The target is lactoylglutathione lyase (glyoxalase I), an enzyme that helps detoxify methylglyoxal. The site combines β-strands bearing hydrophobic and acidic side chains, a largely polar loop and a short stretch of helix.

Target sequence: MINQIGQIMLYVNNQDKAMQFWTETVGFQIIAEENNGQGFRWIEIAPAKEAGTSIVLHDKALIAKMQPELNLGTPSLMFFSNNLDQLYKDLSEKNVTVGQVVELPTGRAFNFADNENNYFAVMERK

The binder is an antibody Fv with a heavy chain (HC) and a light chain (LC), and it starts as: VH: QVQLQESGPGLVKPSQTLSLTCSFSGFSMTAFGFWLGWIRQPSGKGLEWLAHIFLGEFINYNPSLKSRLTISKDTSKNQVSLKITSVTAADTAVYFCAHRIVLGRRREYWGQGTLVTVSS VL: DIQMTQSTSSLSASVGDRVTITCRASQSISKNLNWYQQKPGKAVKLLIYYADRLESGVPSRFSGSGSGTDYTLTISSLQQEDFATYFCQQSLNGLYTFGQGTKLEIK

Numbering is sequential along each chain and follows no antibody scheme. Every structure and binding outcome here is predicted from a modeled interface, not measured. Each round mutates the baseline, the best design so far.

Problem: What does LC Arg53→Ala do in CDR-L2?

Solution: It scores about level with the baseline and is not kept. The arginine hydrogen-bonds to the backbone of target Ile30 and rests against Ile31 and Lys49, close to the lysine's positive charge. Alanine makes no lasting contact, and HC Phe32 and Val102 lose contacts with target Trp42 and Gln7, respectively. Relief from charge repulsion may offset these losses.

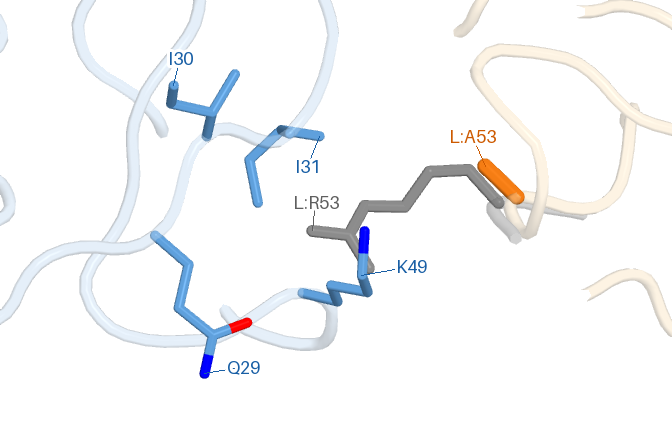
LC Arg53→Ala near target Ile30, Ile31 and Lys49, with the old side chain gray, the new one orange and target residues blue. Here and below, any dashes link polar atoms that lie close in one sampled model; the discussion ignores those that don't recur across predictions.

Problem: How does LC Arg53→Phe fare?

Solution: It scores far below the baseline. The variant cannot be placed reliably on the target, so no contacts explain the drop. Since alanine is tolerated, the rigid ring is a likelier cause than the loss of arginine.

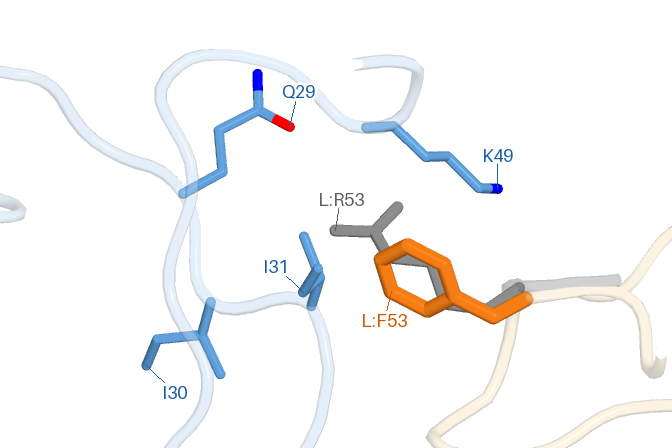
LC Arg53→Phe beside target Ile30, Ile31 and Lys49.

Problem: What follows when HC Gly104→His adds a side chain in CDR-H3?

Solution: The result is essentially a tie, and glycine stays. Its backbone hydrogen bond to target Gln7 gives way to a glancing touch, and HC Phe32 and Val102 again lose their contacts with target Trp42 and Gln7. The bonds to Gln7 appear to contribute little.

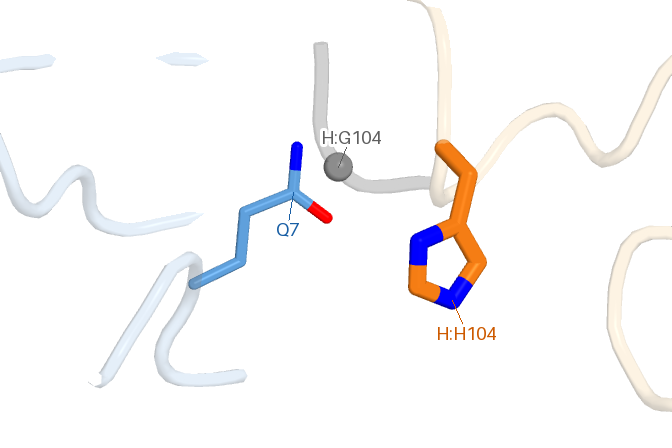
HC Gly104→His beside target Gln7.

Problem: Back in CDR-L2, what is the effect of LC Tyr50→Gln?

Solution: This round scores far below the baseline. Tyrosine lies along the target strand from Ile30 to Glu33, whereas the glutamine variant has no dependable modeled position. The broad ring probably covers the strand in a way that a slender, flexible amide cannot.

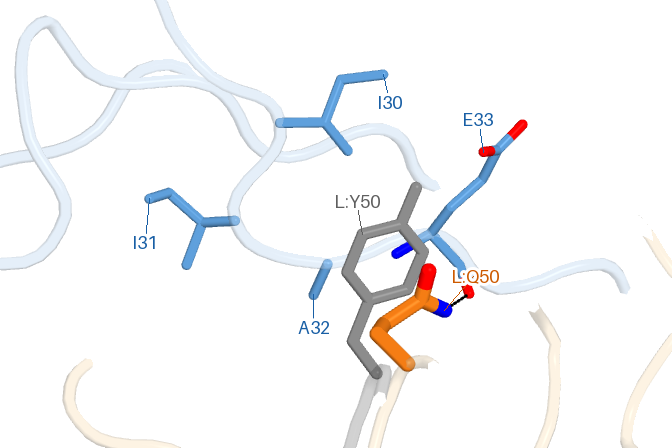
LC Tyr50→Gln with target Ile30, Ile31, Ala32 and Glu33.

Problem: Where does LC Arg53→Asn leave the design?

Solution: It scores above the baseline and replaces it. Asparagine hydrogen-bonds to the backbone of target Ile31, where arginine reached that of Ile30, and also to Lys49. Trading repulsion for a hydrogen bond plausibly explains why it gains when alanine does not. Elsewhere, HC Leu103 picks up target Met9, while HC Phe32, Phe58 and Val102 lose contacts with target Trp42, Asn36 and Gln7, respectively.

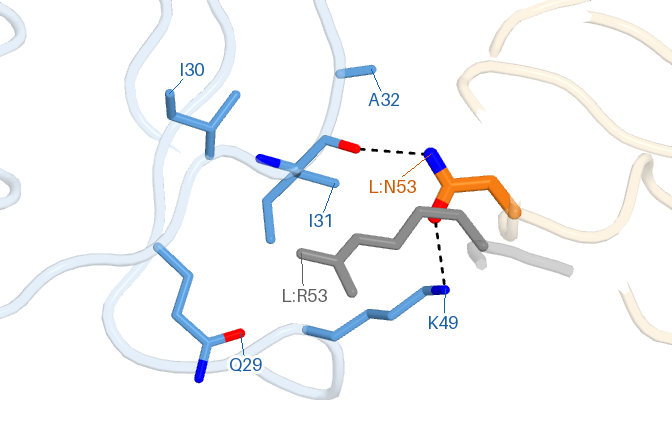
LC Arg53→Asn among target Ile30, Ile31, Ala32 and Lys49.

Problem: From this new baseline, what does LC Asn53→Tyr do?

Solution: Tyrosine scores far below the baseline, so asparagine remains. A design with hydrogen bonds to target Ile31 and Lys49 becomes one whose placement is uncertain. Together with the phenylalanine result, this suggests that the position accommodates aromatic rings poorly.

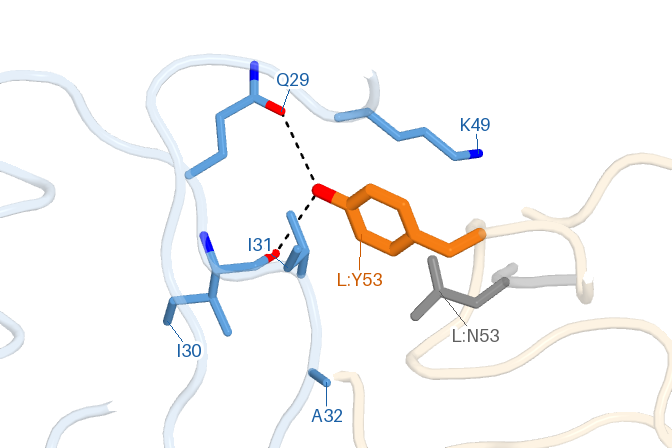
LC Asn53→Tyr near target Ile30, Ile31 and Lys49.

Problem: What comes of HC Leu103→Met + LC Asn32→Phe, in CDR-H3 and CDR-L1?

Solution: The pair scores above the baseline, and both mutations carry forward. Methionine, like leucine, nestles against the hydrophobic target residues Met9 and Trp42. Phenylalanine gives up asparagine's hydrogen bond to target Glu33 but spreads across Glu33, Glu34 and Asn35, while LC Tyr50 gains a bond to Glu33. Broader packing may help, although neither mutation can be credited alone.

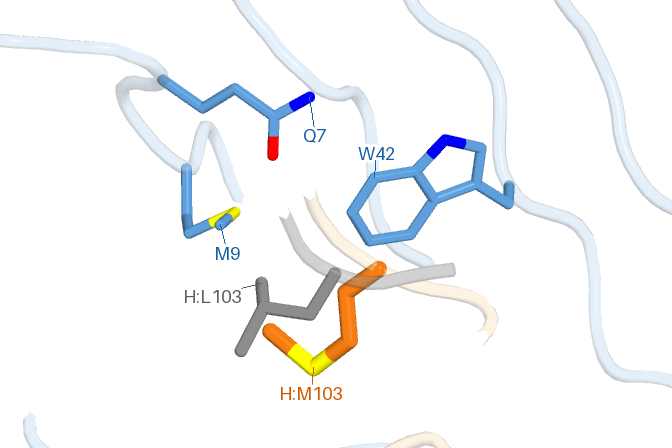
HC Leu103→Met with target Gln7, Met9 and Trp42.

Problem: In CDR-H2, how does HC Asn60→Leu compare?

Solution: It scores below the baseline. Asparagine hydrogen-bonds to target Gln38 and the backbone of Asn36; leucine, though similar in size, only leans on Gln38. HC Val102 gains a backbone bond to target Trp42 as HC Met103 loses its packing there. The polar target loop seems to favor a hydrogen-bonding partner.

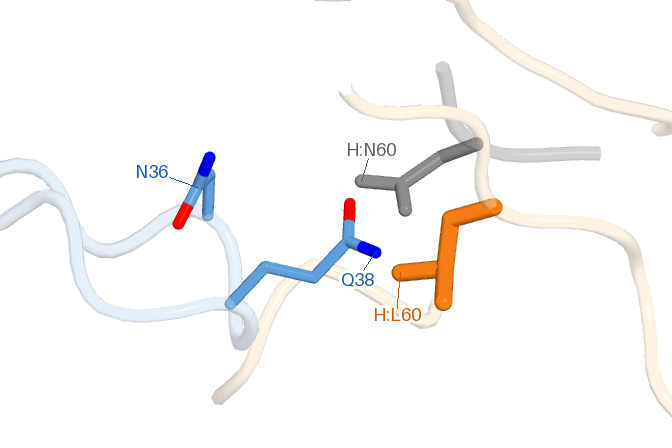
HC Asn60→Leu beside target Asn36 and Gln38.

Problem: What happens with HC Arg100→Asn in CDR-H3?

Solution: The variant scores far below the baseline. Arginine forms a salt bridge with target Glu34, while the shorter, neutral asparagine finds no stable partner. The same substitution helps at LC position 53, probably because that arginine faces a like charge and this one an opposite charge.

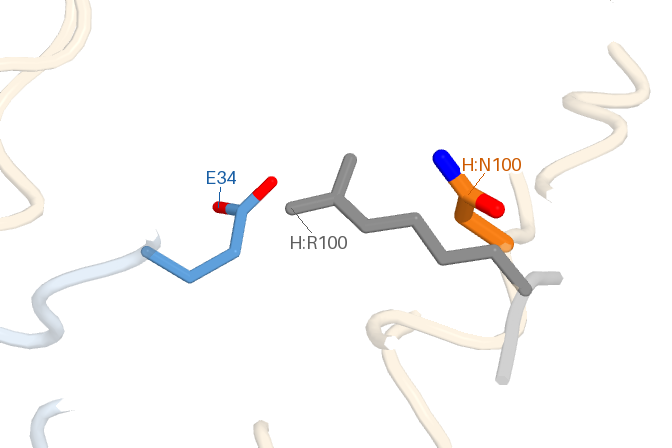
HC Arg100→Asn with target Glu34.

Problem: How does the design respond to HC Phe32→Trp + LC Tyr49→Trp, in CDR-H1 and the LC framework?

Solution: It scores far below the baseline, and neither mutation is kept. HC Phe32 sits against target Ile63 and Gln67, and LC Tyr49 against target Ala32, but with both tryptophans no trustworthy arrangement emerges. The larger rings may crowd the interface; either or both could be responsible.

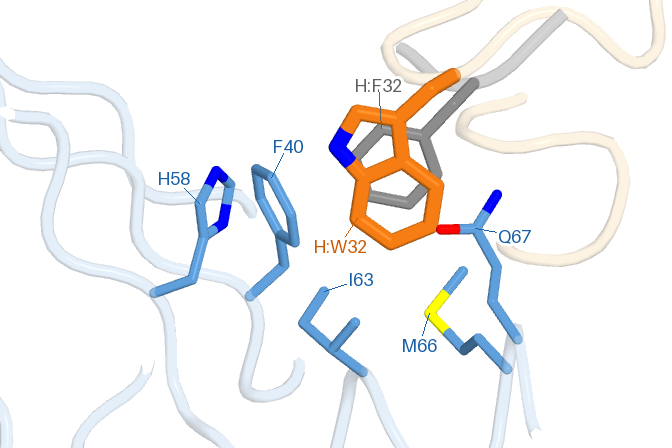
HC Phe32→Trp, laid onto the earlier design's pose, with target Phe40, His58, Ile63, Met66 and Gln67.

Problem: What does LC Ser91→Tyr do in CDR-L3?

Solution: Tyrosine scores above the baseline and is adopted. Serine only grazes target Asn35, whereas tyrosine hydrogen-bonds to the backbone of Glu33 and lies against Glu34. Nearby, LC Asn93 gains backbone and side-chain hydrogen bonds to target Asn35. The ring appears to fill unused space while bringing its hydroxyl within reach of the strand.

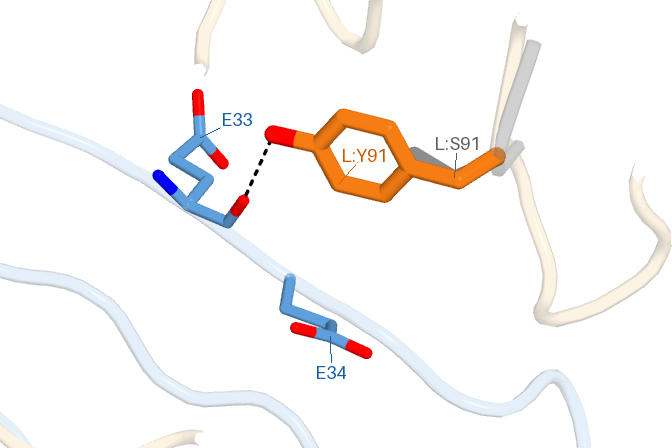
LC Ser91→Tyr beside target Glu33 and Glu34.

Problem: Further along that loop, what about LC Gly94→Thr?

Solution: This mutation scores far below the baseline. Glycine makes a backbone-to-backbone hydrogen bond with target Asn35, but threonine merely brushes Asn35 through Gly37. LC Asn93 loses its bonds to target Asn35 and HC Met103 loses contact with target His58, though HC Gly104 regains its bond to Gln7. A branched side chain probably prevents the close approach or backbone shape that glycine allows.

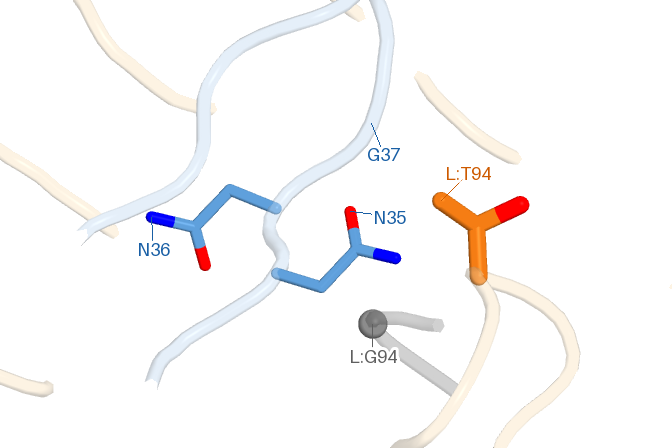
LC Gly94→Thr near target Asn35, Asn36 and Gly37.

Problem: Next door, how does LC Asn93→Ser turn out?

Solution: Serine scores below the baseline. The hydrogen bonds to target Asn35 give way to faint contact with that loop, suggesting that serine is too short to sustain the pairing. Once more, HC Gly104 gains a bond to target Gln7 and HC Met103 leaves target His58.

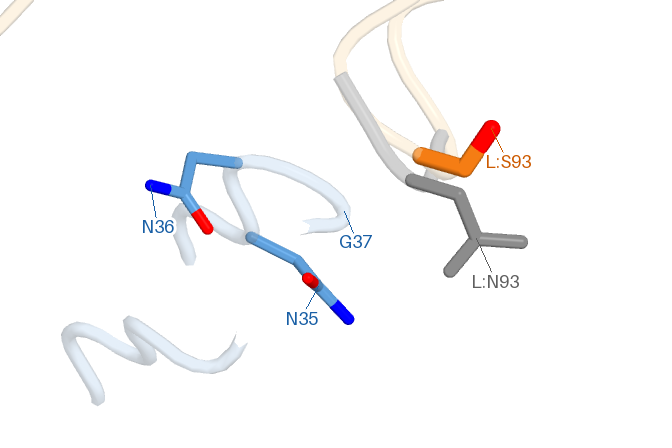
LC Asn93→Ser with target Asn35, Asn36 and Gly37.

Problem: What is the effect of HC Leu55→Ile in CDR-H2?

Solution: It scores roughly on a par with the baseline, and leucine is retained. Both isomers press against target Phe40 and Met66, so this hydrophobic patch seems indifferent to where the side chain branches.

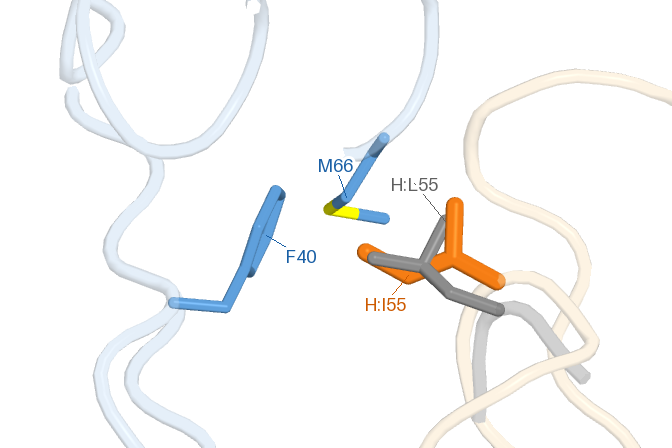
HC Leu55→Ile beside target Phe40 and Met66.

Problem: In the same loop, where does HC Asn60→Ile land?

Solution: It scores below the baseline. Isoleucine touches target Asn36 and Gln38 but cannot reproduce asparagine's hydrogen bonds. HC Ile59 also loses its backbone bond to target Gln38, and LC Asn93 its bonds to target Asn35. As with leucine, nonpolar contact seems a poor substitute for the polar network.

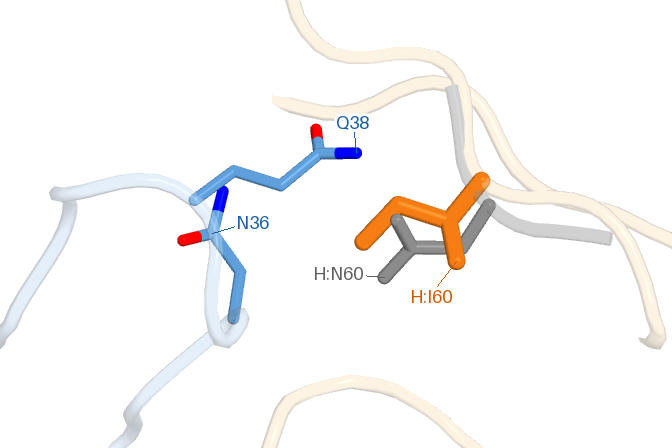
HC Asn60→Ile near target Asn36 and Gln38.

The best design overall carries HC Leu103→Met + LC Asn32→Phe + LC Arg53→Asn + LC Ser91→Tyr. In predicted binding it scores far above the start, and its interface is modeled with confidence.

Final sequence: VH: QVQLQESGPGLVKPSQTLSLTCSFSGFSMTAFGFWLGWIRQPSGKGLEWLAHIFLGEFINYNPSLKSRLTISKDTSKNQVSLKITSVTAADTAVYFCAHRIVMGRRREYWGQGTLVTVSS VL: DIQMTQSTSSLSASVGDRVTITCRASQSISKFLNWYQQKPGKAVKLLIYYADNLESGVPSRFSGSGSGTDYTLTISSLQQEDFATYFCQQYLNGLYTFGQGTKLEIK

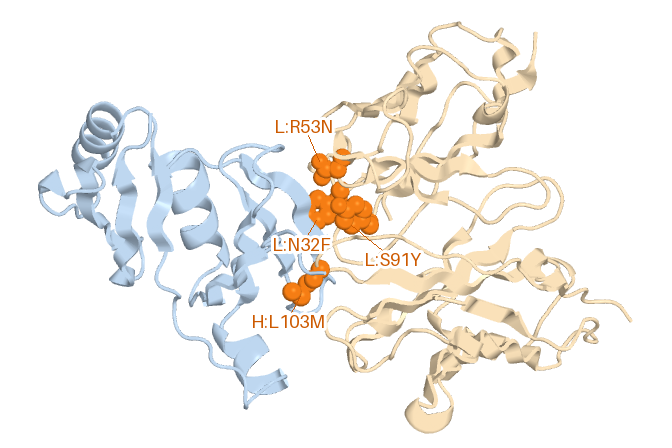
The whole final complex, with the target pale blue, the binder pale orange and side chains that differ from the start as orange spheres.

What, then, does this target want from a binder? Along its Ile30–Glu34 strand, the predictions favor rings that both pack and hydrogen-bond, at LC Tyr50 and Tyr91, and a long, positive side chain at HC position 100 facing Glu34. Beside target Lys49 they favor a small neutral amide at LC position 53, with LC Asp52 supplying a salt bridge in the final model.

At the target's Asn35–Gln38 loop, they favor hydrogen-bonding asparagines at HC position 60 and LC position 93, and glycine at LC position 94. Hydrophobic HC Phe32, Phe54, Leu55, Phe58 and Met103 cover the surface around target Met9, Phe40, Trp42, Ile63 and Met66, though the evidence for HC Met103 comes only jointly with LC Phe32.

The changes to avoid, by these predictions, are an aromatic ring at LC position 53, glutamine at LC position 50, loss of the HC Arg100 charge, paired tryptophans at HC position 32 and LC position 49, and substitutions that trade hydrogen bonds to the polar loop for mere contact.